The target is a BglB-family transcriptional antiterminator from Gammaproteobacteria, possibly a single domain of it, with the sequence: MRFPNQRLAQLFTLLRNETLPQDELAQRLSVSTRTVRADITALNTLLAQYGAQFILNRGSGYQLKIDNPTSFQALEETAPKAQHVPRTARIASRFCWCVS

The starting design is a 77-residue minibinder with the sequence: QSERSRAEIIEDEDYVIMIEFIMSMARRLARSGRLRAARIARGYIRDFLEDSYEETMEFFARLGMSGEFERILRELQ

This is the structural model for those sequences.
């Protein structure tokens, strides 16, 4: 799966690690709360095929709900940030030094 | 106010592009035979637009894209 921009990838990563309210997400992403709502809708549209969605819990914020763990595991295996990133692209490790 | 910051103009464009992306994804799911996922995706878009109809209409209008917004609404009915 591929995100249409870096903001969606960043949003997905934030909410995978924390449960955050709309205002906090807006602040961290430097966008309005209306843009956050549209971004969540886009993420939920992408996640529909993987049996998951972000839902708003009153008082704590958006939280990932996984309805089909098997389908969602397939998402984790395909690296949602990048569809194809060779290990040779990482220059900070000794592997990247050896092949790049 | 007719002269907003560049950041506000960019955000307006990103908002519209995101709506178009969501519609594009729902269409792709349907074309690939993922009909349950496509129906769920259309539901998310419909619910979002019901909650933010006037705001979204204004974003499209500010960019000269009211016709595109009307087309999206017809597609979702």
């Amino acid at each position: 799966m591929r995100f249409p921009n870096q903001r969606l990838a960043q949003l997905f990563t934030l909410l995978r690690n924390e449960t955050l309210p709309q205002d906090e997400l807006a602040q961290r992403l430097s966008v309005s709360t209306r843009t956050v709502r549209a971004d969540i809708t886009a993420l939920n549209t992408l996640l529909a095929q993987y049996g998951a969605q972000f839902i708003l819990n009153r008082g704590s914020g958006y939280q990932l709900k996984i309805d089909n763990p098997t389908s969602f595991q397939a998402l984790e295996e395909t690296a949602p940030k990048a569809q194809h990133v060779p290990r040779t692209a990482r220059i900070a490790s000794r592997f990247c030094w050896c092949v790049s | 106010q007719s002269e907003r910051s560049r950041a506000e103009i960019i955000e307006d464009e990103d908002y519209v592009i995101m709506i178009e992306f969501i519609m594009s994804m729902a269409r792709r799911l349907a074309r690939s035979g993922r009909l349950r996922a496509a129906r769920i995706a259309r539901g998310y878009i419909r619910d979002f637009l019901e909650d933010s109809y006037e705001e979204t209409m204004e974003f499209f209008a500010r960019l000269g894209m009211s016709g595109e917004f009307e087309r999206i609404l017809r597609e979702l009915q």

The site is mostly helical and meets the binder's first two helices. In the starting design, helix 1 covers a largely nonpolar surface that includes target P4, L8, A42, T45 and L46, while helix 2 runs along the stretch from target R34 to Q49. Target residues are always identified as such below, and all other residues belong to the binder. All structures and outcomes are computed rather than measured, and come from evaluating the interface of each predicted complex.

## Candidate 1: E11D+I22K

With E11D+I22K in place, the binder appears to fall far short of the starting design in predicted binding. In helix 1, E11 originally hydrogen-bonds to target S32 and T35, and I22 rests against target T41, A42 and T45. The variant cannot be placed reliably on the target. Aspartate may be too short for those hydrogen bonds, and lysine may bury a charge, but their effects cannot be separated. Neither is kept.

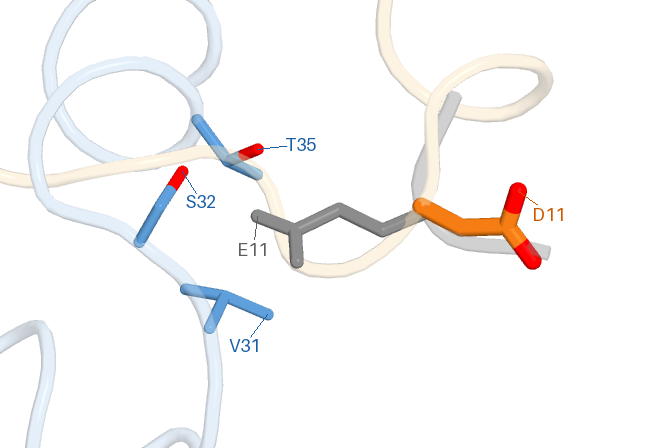
E11D near target V31, S32 and T35, with the variant laid onto the earlier pose, the old side chain in gray, the new one in orange and target residues in blue. Throughout, dashed lines are the polar contacts of just the one model drawn; the text counts only contacts that most of the models share.

## Candidate 2: M18H+F59E

Carrying M18H+F59E, the binder is predicted to attach far less firmly, so the starting design stands. M18 in helix 1 lies against target P4, L8 and A42, and F59 in helix 2 against target R34. No dependable binding arrangement emerges for the variant. Both substitutions make a hydrophobic contact residue polar, and either could be responsible.

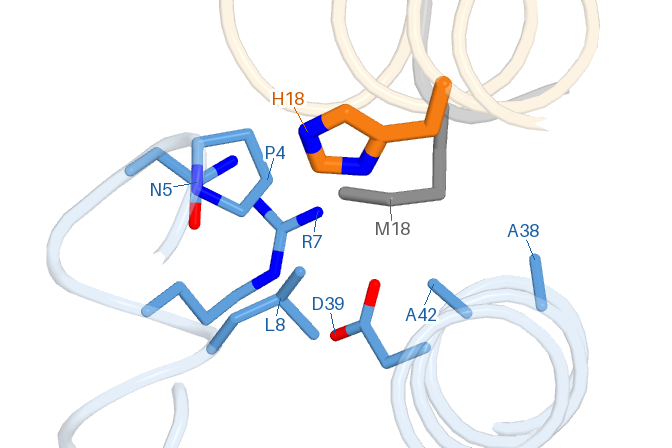
M18H overlaid on the earlier pose, with nearby target residues including P4, L8 and A42.

## Candidate 3: A41L

With A41L, the modelled association with the target seems to deteriorate, and alanine is retained. A41 in helix 2 sits directly against target T45. The variant's pose is uncertain, but a plausible explanation is that the helices approach too closely here to admit leucine.

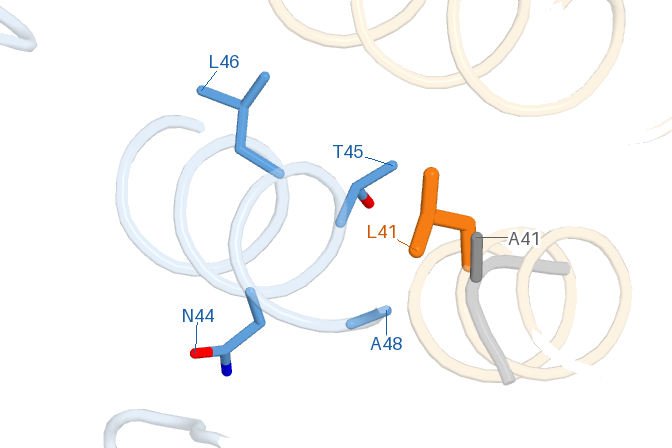
A41L overlaid on the earlier pose, beside target N44, T45, L46 and A48.

## Candidate 4: E11T+Y44H

Against the target, the E11T+Y44H variant is predicted to perform better than the starting design, and it becomes the best design so far. The pose shifts, and T11 has no stable contact in place of the glutamate's hydrogen bonds. In helix 2, Y44 touches target N44 and hydrogen-bonds to target Q53, whereas H44 packs against both. The smaller ring may suit this polar edge, although the gain cannot be assigned to either substitution alone.

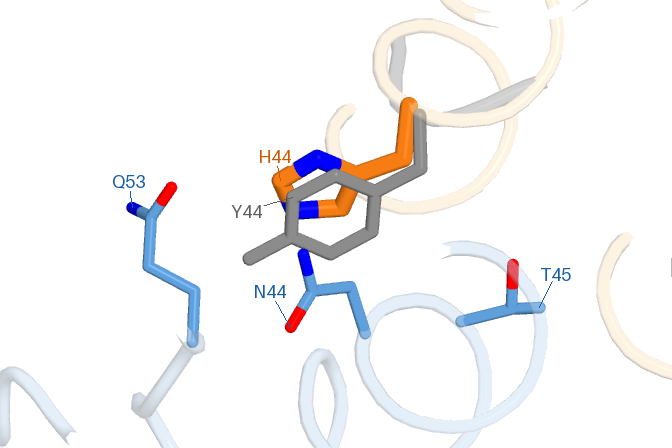
Y44H beside target N44, T45 and Q53, with the old binder laid onto the new pose.

## Candidate 5: I17N

With I17N in place, the binder appears in the prediction to underperform the best design so far by a wide margin. Neither isoleucine nor asparagine at this helix 1 position makes a persistent contact with the target, so the contacts do not explain the loss. The candidate is set aside.

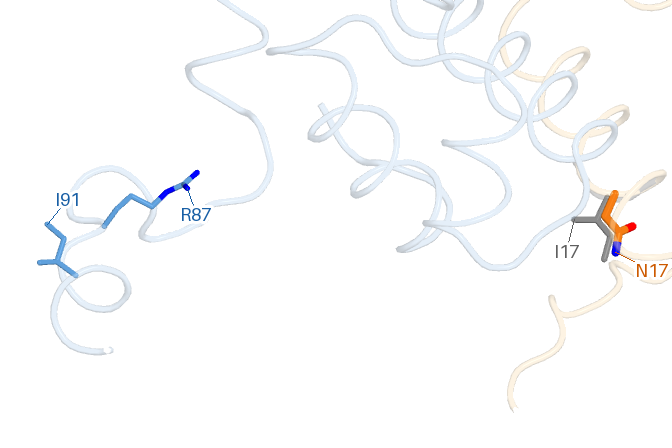
I17N with target R87 and I91.

## Candidate 6: I22M

Carrying I22M, the binder is expected to attach far more firmly, and the substitution is carried forward. In the current pose I22 touches target A42 and T45, while M22 reaches target A38, T41 and A42. The longer, unbranched side chain probably fits better over these small residues. Elsewhere, E8 gains a salt bridge to target R34 and E55 loses its bridge to target R37.

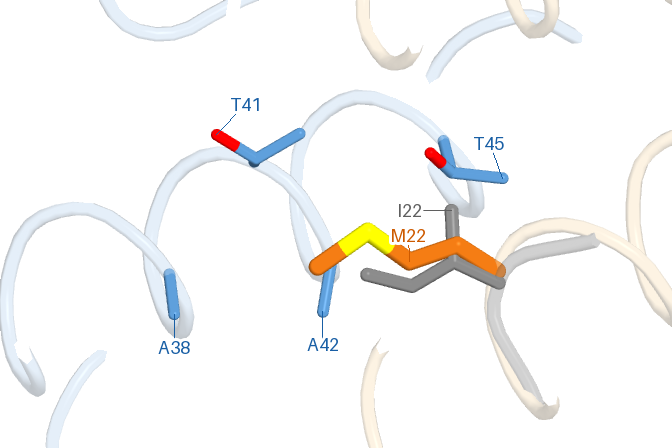
I22M with target A38, T41, A42 and T45.

## Candidate 7: F48D

With F48D, the predicted association seems to deteriorate sharply, so phenylalanine stays. F48 in helix 2 covers target R37, A38 and T41. D48 retains only target T41, to which it also hydrogen-bonds, and the salt bridge from E8 to target R34 disappears. The new polar contact apparently cannot replace the broad surface of the ring.

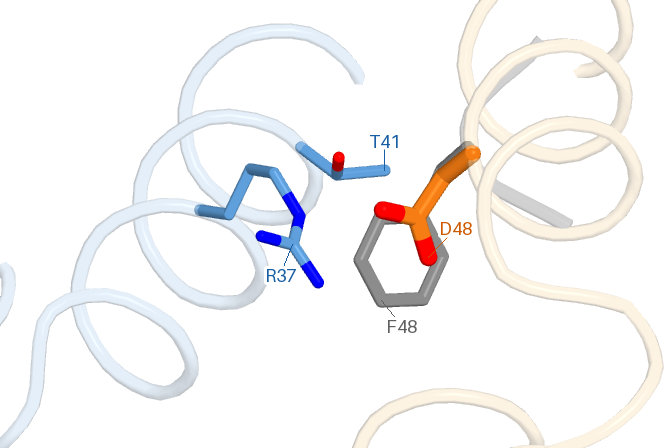
F48D beside target R37 and T41, with the old binder laid onto the new pose.

## Candidate 8: E20F

Against the target, the E20F variant is computed to perform better than the best design so far, and replaces it. Neither residue at this helix 1 position contacts the target consistently, so the benefit is probably indirect. The binder shifts, D14 and E55 form salt bridges with target R7 and R37 respectively, and Y15 meets target A38, while E8 loses its bridge to target R34.

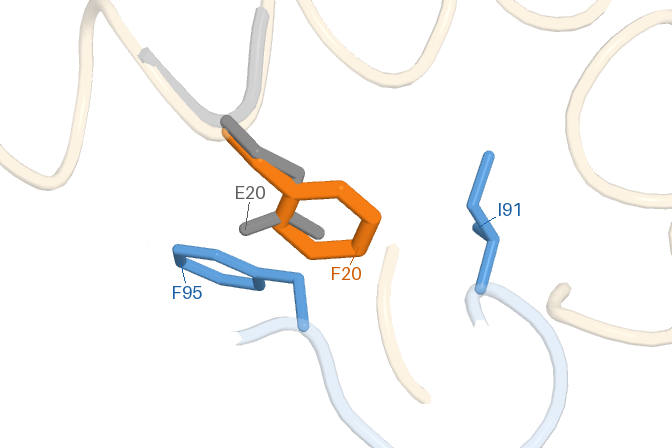
E20F with target I91 and F95, the old binder being laid onto the new pose.

## Candidate 9: M22W

With M22W in place, the binder appears to trail the best design so far badly in predicted binding, and methionine is retained. W22 still touches target A38, T41 and A42 but gives up target T45, which M22 now reaches. The pose moves, separating M18 from target L8, Y15 from target A38 and D14 from target R7. New contacts, I10 against target T35 and a hydrogen bond from H44 to target Q53, do not compensate. The rigid indole is probably too bulky for this central position.

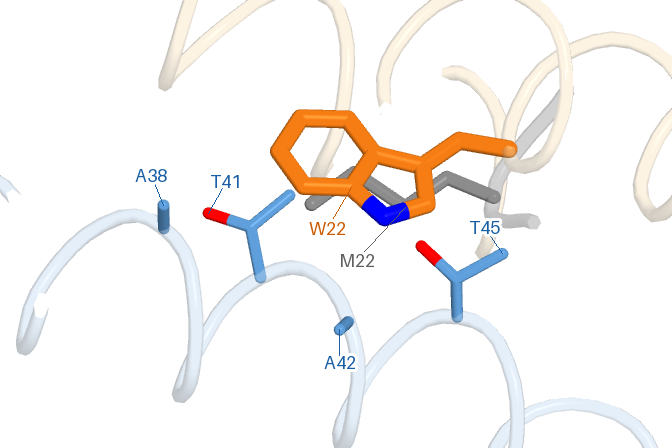
M22W with target A38, T41, A42 and T45.

## Candidate 10: F48Y

Carrying F48Y, the binder is predicted to attach with about equal firmness, and the substitution is not adopted. Like phenylalanine, tyrosine covers target R37, A38 and T41, which suggests that the ring is the important feature. A shift in pose removes the contacts of D14 with target R7 and Y15 with target A38, at no evident net cost.

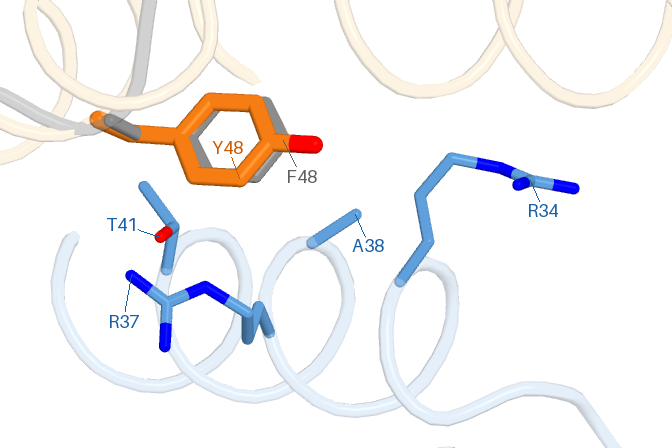
F48Y with target R34, R37, A38 and T41.

## Candidate 11: R28L+H44N

With R28L+H44N, the computed association seems to deteriorate greatly, and the pair is discarded. R28 in helix 1 hydrogen-bonds to the backbone of target V99, and H44 lies against target N44 and Q53. The variant has no trustworthy pose. A leucine side chain cannot make that hydrogen bond, and asparagine offers less packing surface than histidine, so either change may contribute.

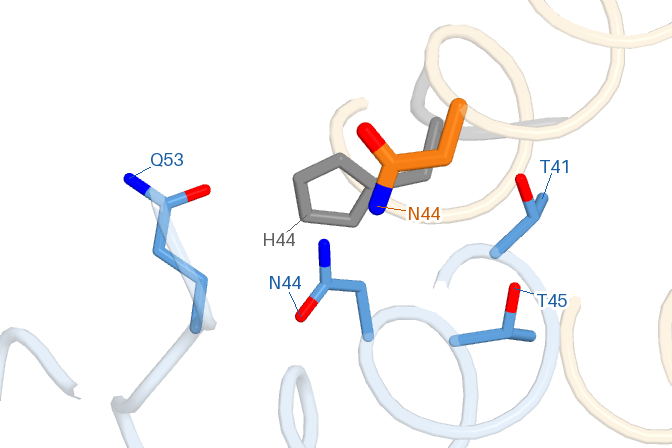
H44N with target T41, N44, T45 and Q53.

## Candidate 12: I17N

Against the target, the I17N variant is now predicted to perform better than the best design so far, and it is carried forward. In this background I17 packs against target I91 and W97, whereas N17 only grazes target W97, and the pose shifts. Reduced contact does not readily explain a gain, though it may let the binder settle differently. The same substitution is strongly unfavorable in candidate 5, before I22M and E20F, so its effect depends on the rest of the design.

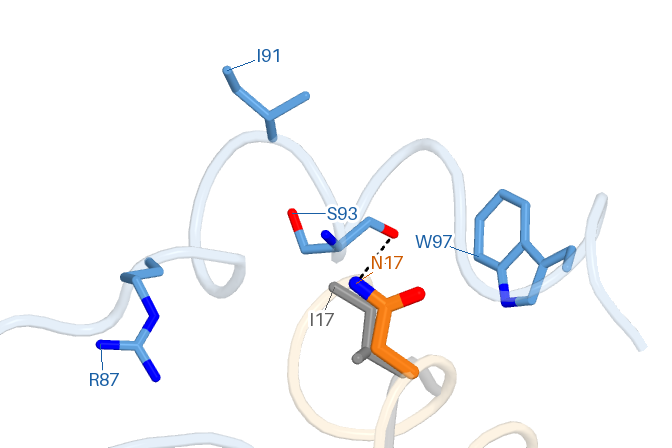
I17N with target R87, I91, S93 and W97.

## Candidate 13: F20L+R34N

With F20L+R34N in place, the binder appears to match the best design so far in predicted binding, and neither change is kept. F20 brushes target W97, and L20 instead brushes target R94. In the binder's loop, R34 and N34 alike make only marginal contact with target Q49. Such peripheral positions plausibly tolerate replacement.

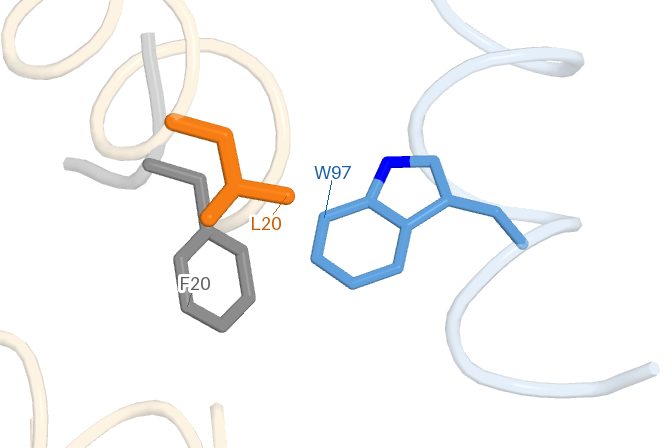
F20L with target W97.

## Candidate 14: Y15R+E55K

Carrying Y15R+E55K, the binder is expected to attach far less firmly, and the pair is rejected. Y15 in helix 1 rests on target R34, and E55 in helix 2 forms salt bridges with target R34 and R37. The variant's placement is unresolved. Both substitutions put positive charge where the binder faces these arginines, making repulsion a likely cause, though the share of each is unknown.

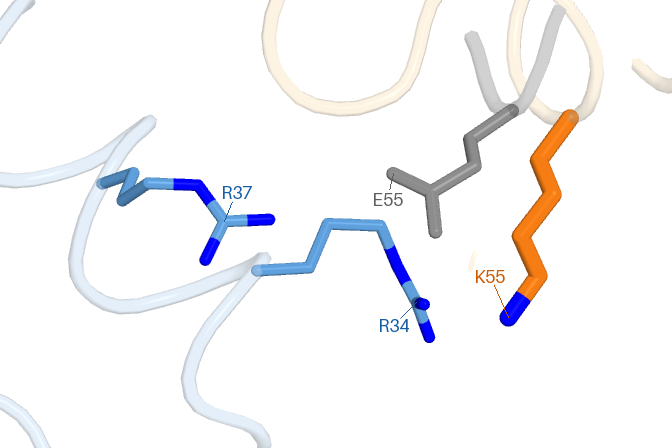
E55K overlaid on the earlier pose, beside target R34 and R37.

## Candidate 15: F48D

With F48D, the modelled association again seems to deteriorate sharply, and F48 remains. D48 forms a salt bridge with target R34 and a hydrogen bond to target T41, but lacks the ring's packing against target R37 and A38. As the pose shifts, F21, M22 and A37 lose contact with target A42, A38 and A48 respectively. Even a complementary charge seems a poor exchange for aromatic packing here.

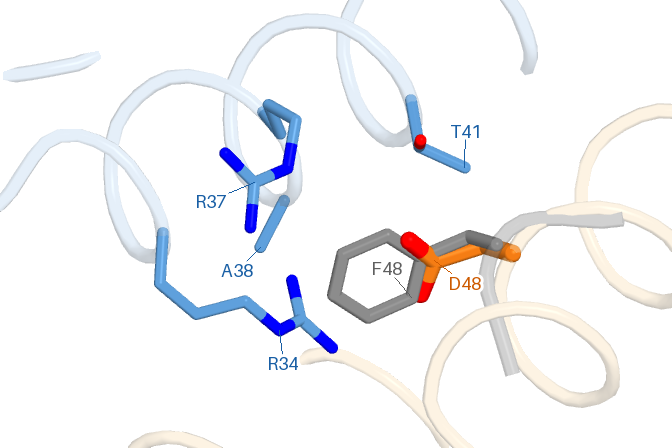
F48D with target R34, R37, A38 and T41.

## Candidate 16: M22N+M65S

Against the target, the M22N+M65S variant is predicted to perform far worse than the best design so far, and is dropped. N22 keeps target A42 and T45 but no longer reaches target A38 or T41, and I45 parts from target T45. Position 65 in helix 3 has no lasting target contact in either form. The shorter, polar residue at 22 is a plausible cause, but an effect of M65S on the binder's fold cannot be excluded.

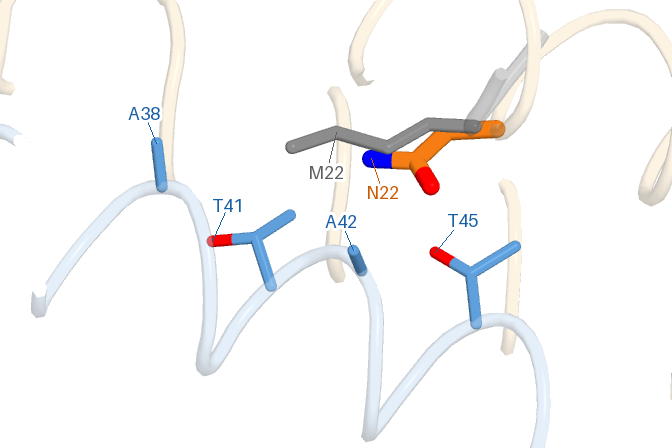
M22N with target A38, T41, A42 and T45.

## Candidate 17: T11E

With T11E in place, the binder appears to equal the best design so far in computed binding, so threonine stays. Unlike T11, the restored glutamate hydrogen-bonds to target S32 and T35, and S24 also gains contact with target W97. These hydrogen bonds seem to add little, perhaps because water satisfies the same groups about as well.

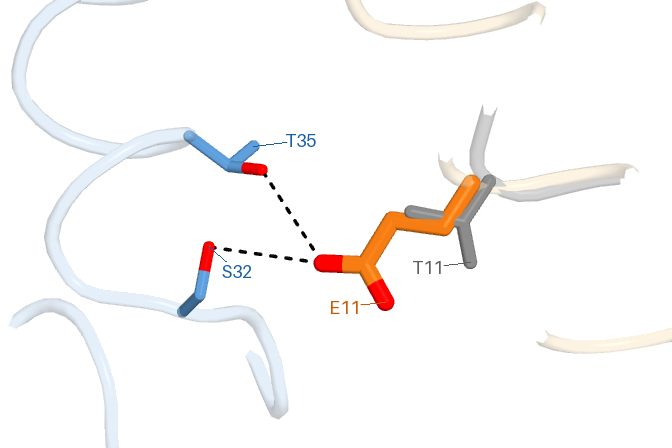
T11E with target S32 and T35.

## Candidate 18: M25E

Carrying M25E, the binder is predicted to attach about as firmly as before, and methionine is retained. Both residues at this helix 1 position lie against target L46. The methylene groups of glutamate may preserve the contact while its charge stays exposed to solvent.

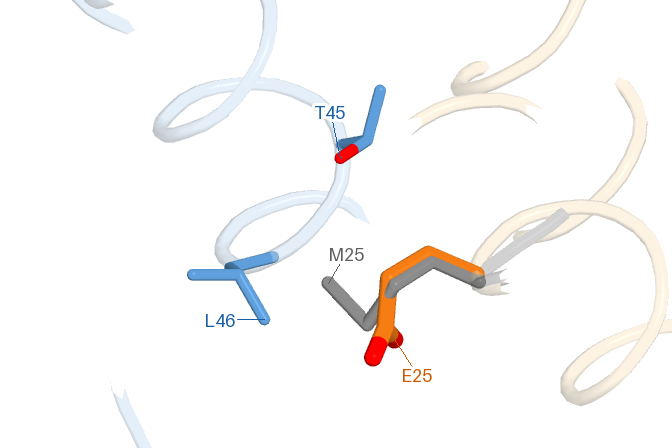
M25E with target T45 and L46.

## Candidate 19: E13R

With E13R, the predicted association seems to hold, and the substitution is not adopted. Neither side chain at this helix 1 position engages the target steadily, which is consistent with a charge reversal having little effect.

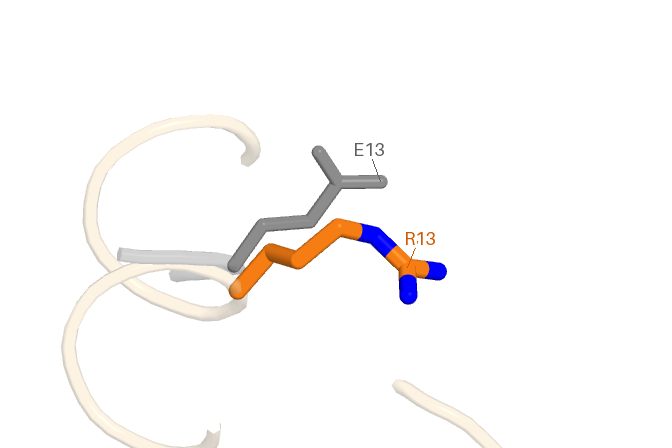
E13R, with no target residue close enough to be drawn.

## The final design

The best design overall is candidate 12, which carries E11T+I17N+E20F+I22M+Y44H. It is predicted to bind far better than the starting design, with a confidently modelled interface.

Its sequence is: QSERSRAEIITDEDYVNMIFFMMSMARRLARSGRLRAARIARGHIRDFLEDSYEETMEFFARLGMSGEFERILRELQ

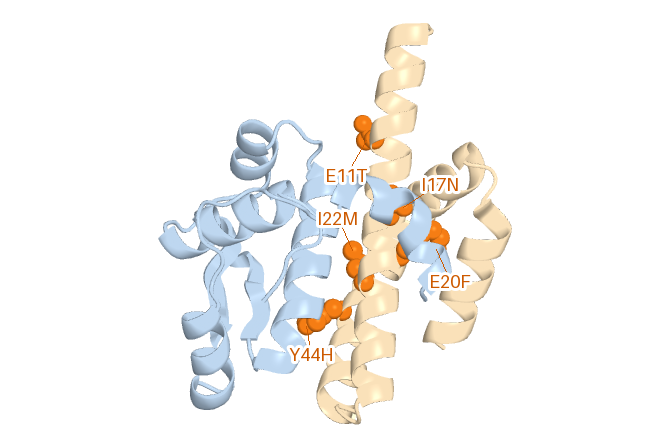
The whole final complex, with the target in pale blue, the binder in pale orange and side chains that differ from the start as orange spheres.

## What the target wants from a binder

The predictions favor a hydrophobic face fitted closely over target A38, T41, A42 and T45. The clearest preferences are for flexible methionine at position 22, ahead of isoleucine or tryptophan, and an aromatic ring at 48, where phenylalanine and tyrosine serve about equally. Small alanine is preferred to leucine at 41. M18 and F21 extend the nonpolar face toward target P4, L8 and L46, while L29, A37 and I40 cover target A48 and Q49, although none of these binder positions is tested alone.

At the edges, the favored design places H44 against target N44 and Q53, Y15 and F59 against target R34, and acidic E55 beside target R34 and R37. The evidence for these comes from paired substitutions and is less specific. Positions 13 and 25 tolerate the charges tried, and added hydrogen bonds from position 11 bring no clear benefit. Positions 17 and 20 can matter despite little direct contact, and the reversal at 17 argues for reassessing such substitutions in each new background.

The predictions disfavor extra bulk at 41, a large rigid ring at 22 and aspartate at 48, even when it makes a salt bridge. With less certainty, they also argue against polar or charged residues at 18 and 22, and against positive charge facing target R34 and R37.